Side-chain swaps in a minibinder against a STAS/SEC14 domain protein

The target is a STAS/SEC14 domain-containing protein from Bacteroidota.

Target sequence: MITIAENAQYSLKVDISKNRAFLKINGFWRNKEDIPGYLHDWDEAIHKLTKDFTLLTDATDMTIHPGDVRDVHSKAQEKIINAGVKKVAELHSKSVASMQLDGVSSESGMPKKNFNNKEEALKWLDA

Starting binder: SLPPEEEAERLFNLAYRTVSVEKDFDRFVKLLIEFTDVYEENGMDEKKAFRLLEKLLKVYDKVR

Modelled complex:
């Protein structure tokens, strides 16, 4: 497991042997300046991954992301899709948080499925 | 304490005044979290919560 970034707002890690990225999203992001390295960190993670990689996004501690942060999410999802992601599992504990990301994902066409259980998400990614 | 629907309304109105009048953005964020938690903890209409949240976030985007 390689750590690309780890801070109060997110962590991004890569498991090269599984060809898998792990994203954790935490809390409230006030604007894009709270996460200035986020898109660059995705470039670094994608560089370590190959086509048909999988992604686990843990959004269980995500709260609220305003409009300019949602634009950053949209740009990140474009990078992930262009890099050839095969499956994205998203963990949520709060429906309002999941609604925020579902709008972005439906527009981008990301191959995403929502879960409330990590073990089920990982099983689906392994299938 | 208030019934959950009345507490949600109180939190919405307080969040609106906090962001639009007081411009206390740190307090606003805490109130948004409390507002959404009332809906989820009490099994209330989460789609309505999301629509109301979007209204508050539009005010936040305008005033900051």
């Amino acid at each position: 497991m390689i750590t690309i970034a780890e801070n109060a707002q997110y962590s991004l890690k890569v498991d090269i042997s599984k060809n898998r990225a792990f994203l954790k999203i935490n809390g409230f992001w006030r604007n894009k300046e709270d996460i200035p390295g986020y898109l660059h960190d995705w470039d670094e993670a994608i560089h370590k991954l190959t086509k048909d990689f999988t992604l686990l996004t843990d959004a269980t501690d995500m709260t609220i992301h305003p409009g300019d942060v949602r634009d950053v999410h949209s740009k990140a999802q474009e990078k992930i899709i262009n890099a050839g992601v095969k499956k994205v599992a998203e963990l949520h504990s709060k429906s309002v948080a999941s609604m925020q990301l579902d709008g972005v994902s439906s527009e981008s066409g990301m191959p995403k499925k929502n879960f409330n259980n990590k073990e089920e998400a990982l099983k689906w990614l392994d299938a | 304490s208030l019934p959950p629907e009345e507490e949600a309304e109180r939190l919405f109105n307080l969040a609106y005044r906090t962001v639009s009048v007081e411009k206390d953005f740190d307090r606003f964020v805490k109130l948004l979290i409390e507002f959404t938690d009332v809906y989820e903890e009490n099994g209330m209409d989460e789609k309505k919560a999301f629509r109301l949240l979007e209204k508050l976030l539009k005010v936040y985007d305008k005033v900051r």

All structures here are generated by a model, and all effects on binding are predicted from them rather than measured.

Round 1. If D37S goes ahead in the binder's second helix, the parent (the best design so far) is predicted to be matched as a binder. Serine replaces a negative charge with a small hydroxyl side chain, but neither version can be placed reliably on the target. The starting design remains the parent.

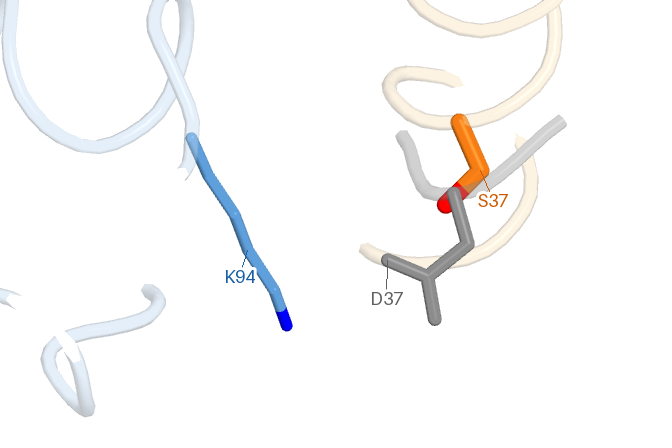
D37S near target K94, with the old side chain in gray, the new one in orange and the target in blue. Dashes in these pictures mark polar contacts in a single prediction; a bond that most other predictions lack is treated as absent in the text.

Round 2. Introduced into the third helix, E54D leaves the predicted affinity about where it was. The side chain shortens and keeps its charge, and the binder's placement stays uncertain. The swap is set aside.

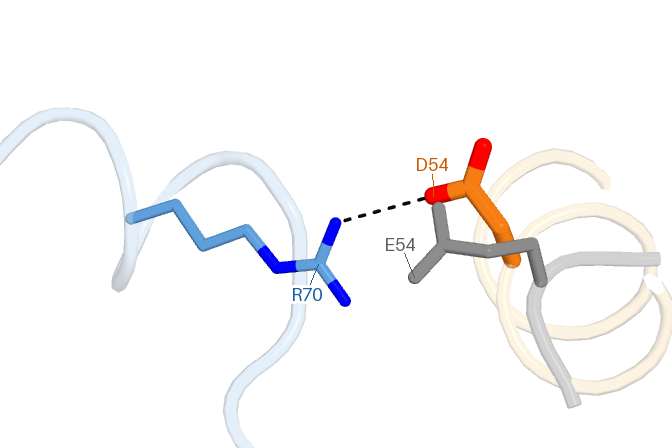
E54D, shown with target R70.

Round 3. The computed binding call for Y60F, late in the third helix, is no change. The aromatic ring stays and its hydroxyl goes, but without a trustworthy complex the role of neither can be read. The parent keeps Y60.

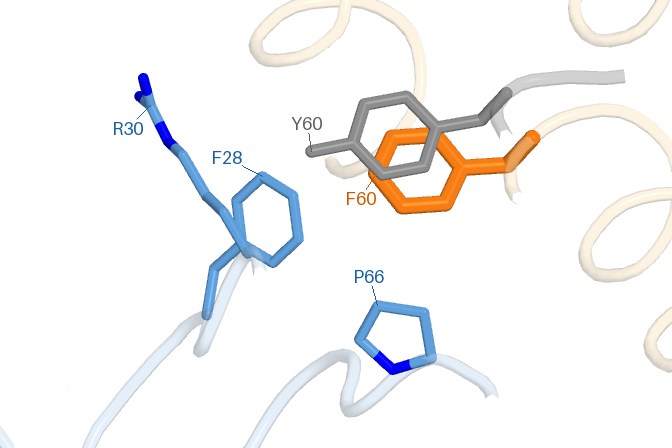
Y60F, shown with target F28, R30 and P66.

Round 4. If L53I is engineered into the third helix, the target is expected to find the binder an unchanged partner. Isoleucine moves the branch of this hydrophobic side chain closer to the backbone. No clear binding arrangement emerges, and L53 stays.

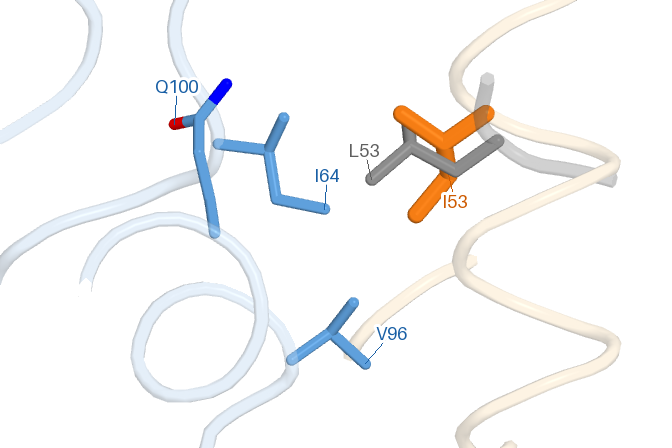
L53I, shown with target I64, V96 and Q100.

Round 5. With Y60L, the variant is predicted to match the parent. A smaller aliphatic group replaces the ring, and the binder still has no settled position on the target. The swap is not kept.

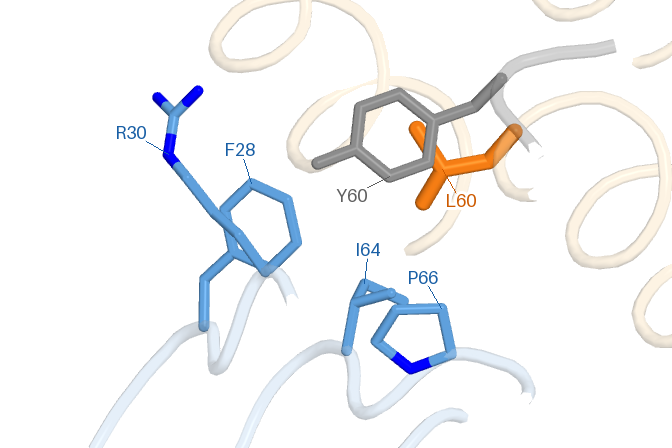
Y60L, shown with target F28, R30, I64 and P66.

Round 6. Introduced into the binder, E54W gives a modelled affinity that is conserved. Tryptophan offers a broad nonpolar surface in place of a charge, yet the docking remains unresolved. The parent stands.

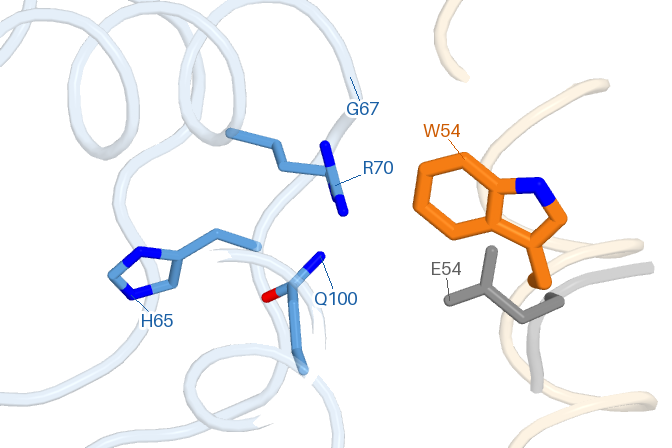
E54W, shown with target H65, G67, R70 and Q100.

Round 7. For V19I, in the first helix, the predicted binding call is no change. The side chain grows by one carbon, and there are no dependable contacts to compare. The starting design is still the parent.

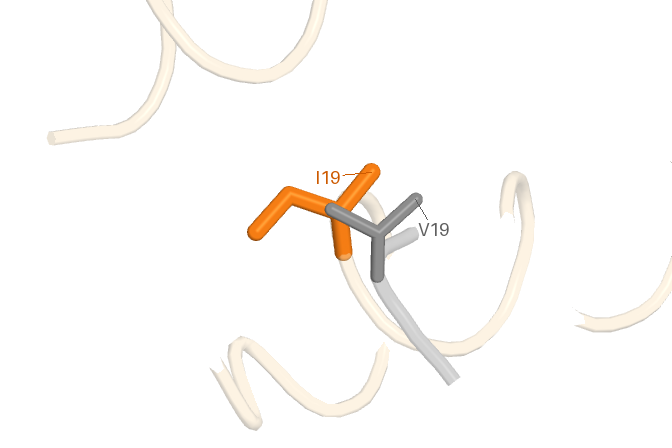
V19I, with no target residue near enough to be drawn.

Round 8. If E46M is engineered into the start of the third helix, the target is predicted to find the binder a tighter partner. The complex now takes a credible arrangement, with binder M46 resting against target S95. A reasonable inference is that this spot suits an uncharged side chain better than a carboxylate, which is costly to withdraw from water. E46M is carried forward.

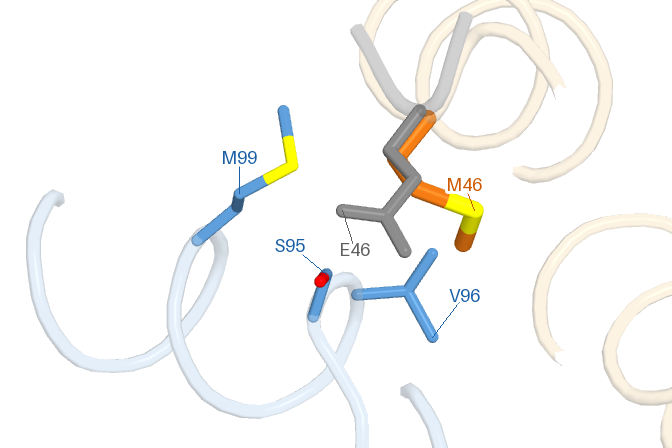
E46M, shown with target S95, V96 and M99.

Round 9. If L53I goes ahead in this new background, the parent is predicted to be the better binder. Both side chains touch target I64 and V96, and the variant even adds salt bridges from binder D26 to target R30 and from binder E54 to target R70. The contacts therefore do not explain the loss. Isoleucine's branching may fit poorly here, a cost that round 4 could have hidden for lack of a defined interface. The swap is dropped.

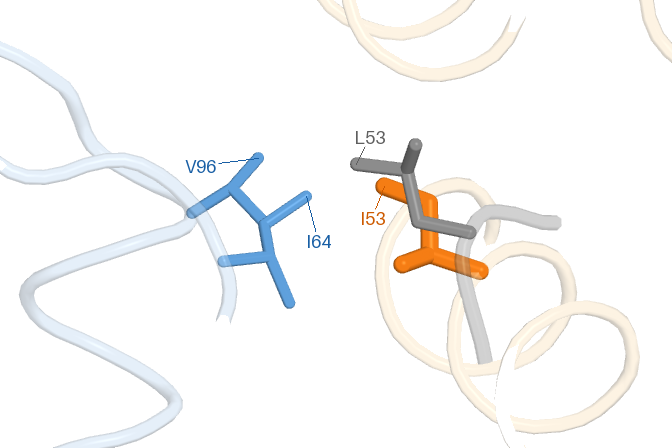
L53I, shown with target I64 and V96.

Round 10. Introduced near the end of the third helix, D61E gives a predicted affinity that is improved. Binder D61 hydrogen-bonds to the backbone of target G67 but lies close to the like charge of target D68. E61 keeps that bond and also leans on target P66, while binder K47 loses touch with target M99. The extra methylene probably supplies packing surface and more freedom to place the charge. D61E joins the parent.

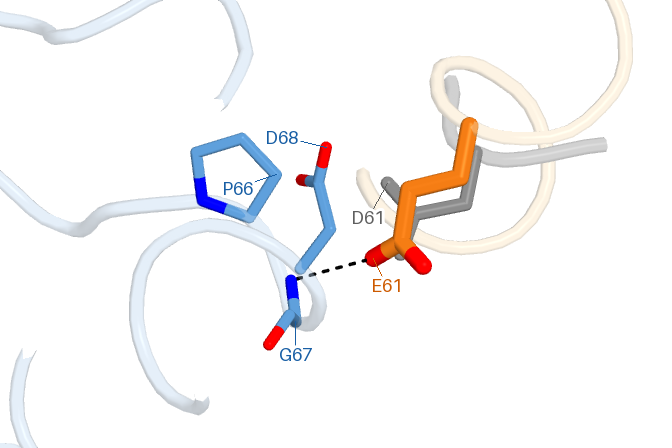
D61E, shown with target P66, G67 and D68.

Round 11. The computed binding call for Y60E is a large loss. In the parent, Y60 lies against target F28, R30 and P66 and hydrogen-bonds to the backbone of that arginine. With glutamate, the binder can no longer be placed reliably. The tyrosine appears to be an anchor that a charged, flexible side chain cannot replace. The neutral outcomes of Y60F and Y60L came from a parent with no defined interface to lose. Y60 stays.

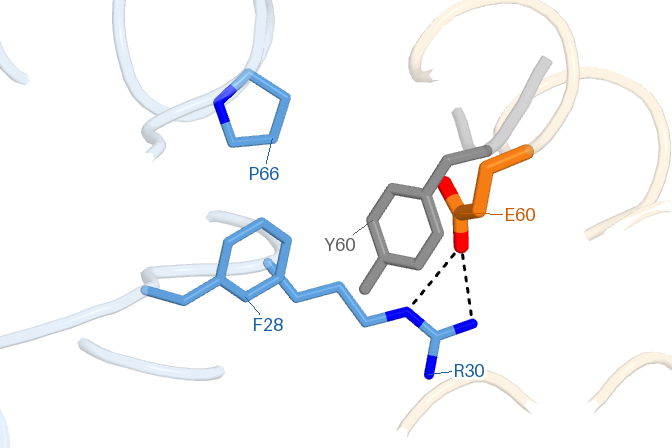
Y60E, shown with target F28, R30 and P66.

Round 12. If F50Q is engineered into the third helix, the target is expected to find the binder much the same partner. Binder F50 nestles among target I64, V96, M99 and Q100. Glutamine keeps only M99 of these, but adds a hydrogen bond to its backbone. Elsewhere, binder V29 and L32 reach target I64, and binder T36 reaches target M99. Binder L53 leaves target I64, and binder E40 loses its contact with target K94 and its bond to the target S95 backbone. These shifts seem to cancel, and F50 is retained.

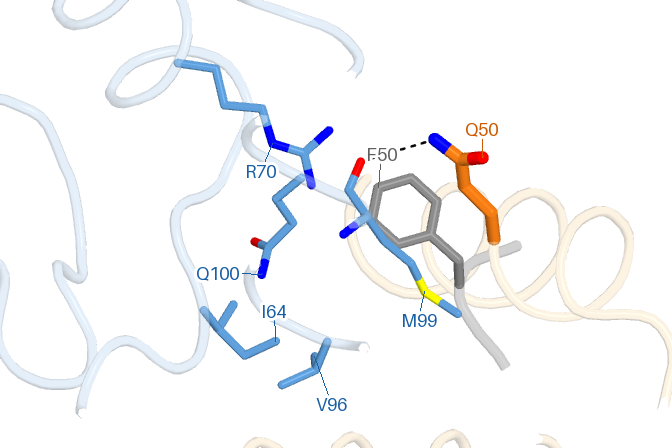
F50Q, shown with target I64, R70, V96, M99 and Q100.

Round 13. If M46P goes ahead, the parent is predicted to be matched. Proline keeps the contact with target S95 and, along with binder K47, picks up target M99, while binder F50 loses target V96. Proline is often tolerated in a helix's first turn, and the tie suggests that shedding glutamate matters more here than having methionine in particular. The parent keeps M46.

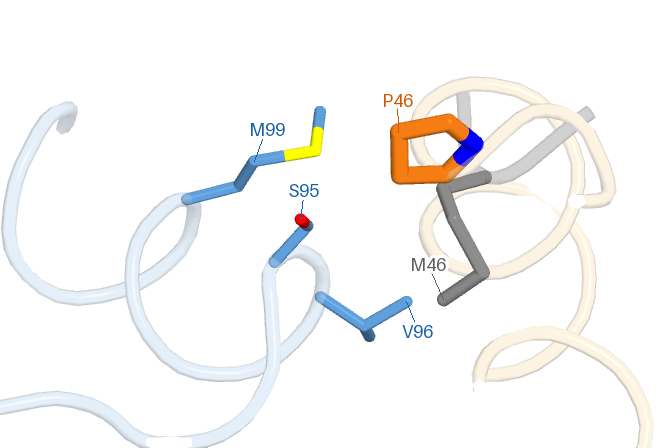
M46P, shown with target S95, V96 and M99.

Round 14. Introduced into the second helix, E40Y gives a computed affinity that is conserved. Binder E40 touches target K94 and S95 and hydrogen-bonds to the target backbone at S95 and V96, whereas tyrosine only rests on S95. Binder F50 also loses target I64, V96 and Q100. New packing may compensate, as binder V29 and L32 meet target I64 and binder T36 meets target M99. The swap is not adopted.

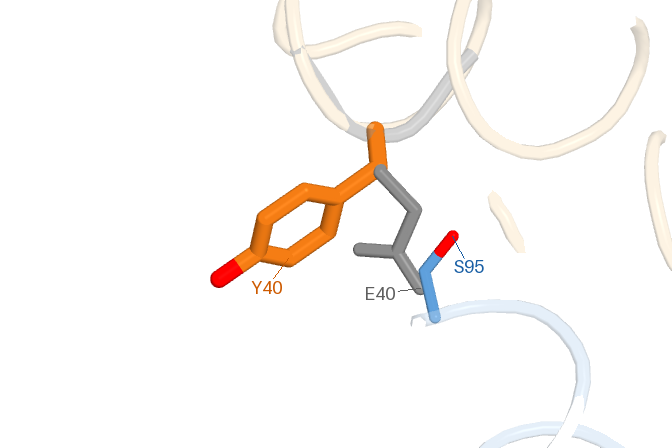
E40Y, shown with target S95 and with the old binder superimposed on the new pose.

Round 15. The predicted binding call for L53S is a large gain. Serine touches target I64, as leucine does in the parent, while binder L32 now reaches that same residue and binder K47 regains target M99. The smaller side chain may let the helices settle more closely on the target, which would fit the lack of benefit from isoleucine, as bulky as leucine. Even so, these modest contact changes only partly explain the size of the gain. L53S is carried forward.

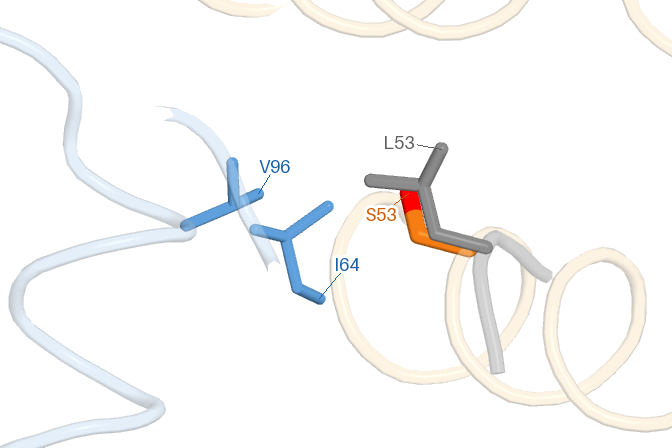
L53S, shown with target I64 and V96.

Round 16. If T36L is engineered into the second helix, the target is predicted to find the binder a looser partner. Binder T36 touches target V96, and leucine extends to target I64 as well. Binder S53 loses its own contact with I64, and a salt bridge forms between binder E54 and target R70. The added bulk plausibly crowds this patch, outweighing the new contacts. T36 stays.

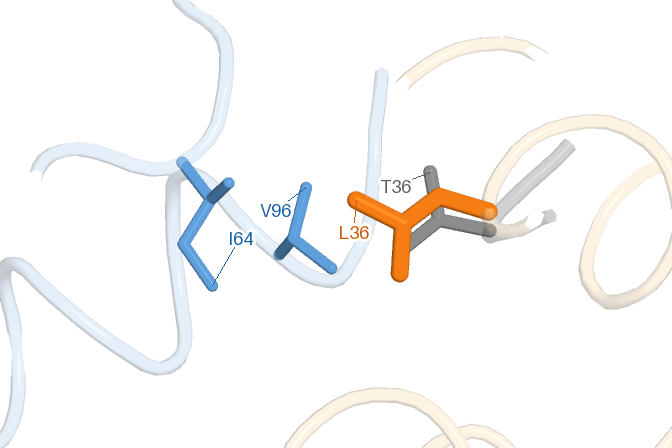
T36L, shown with target I64 and V96.

The best design overall comes from round 15 and carries E46M, L53S and D61E. Its interface is modelled with confidence, and it is predicted to bind far better than the start.

Final binder: SLPPEEEAERLFNLAYRTVSVEKDFDRFVKLLIEFTDVYEENGMDMKKAFRLSEKLLKVYEKVR

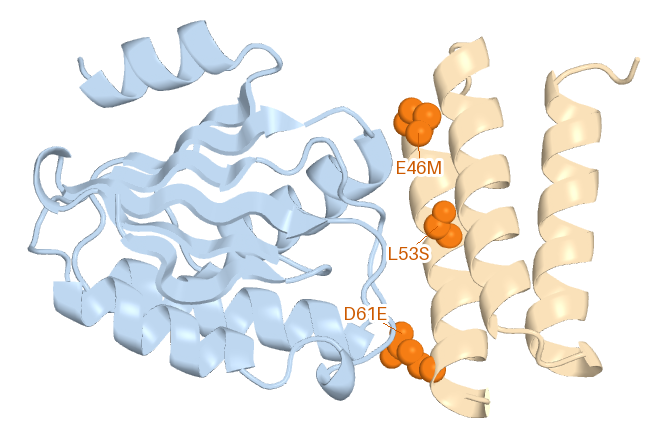
The final complex, with the target in pale blue, the binder in pale orange and the side chains that differ from the start as orange spheres.

The predictions favor a binder that presents its second and third helices to the target. Binder L32, T36, F50, S53 and L57 cover the hydrophobic patch around target I64 and V96, flanked by binder V29, I33 and K47 on target F28, T63 and M99, respectively. Fit seems to count for more than bulk: serine is preferred at binder position 53 and threonine over leucine at 36, while 50 accepts phenylalanine or glutamine.

At one end of the interface, the models favor binder Y60 against target F28, R30 and P66. They also favor binder E61 at target P66 and G67, although its charge lies near target D68 in the final complex, where binder R64 forms a salt bridge with that aspartate. At the other end, binder position 46 suits an uncharged residue, methionine or proline, beside target S95. Nearby, binder D37 pairs with target K94, and binder E40 hydrogen-bonds to target S95 but can give way to tyrosine.

The predictions argue against glutamate at binder positions 46 and 60, leucine or isoleucine at 53, and leucine at 36. They also caution against judging a design by added salt bridges, which here can accompany weaker predicted binding.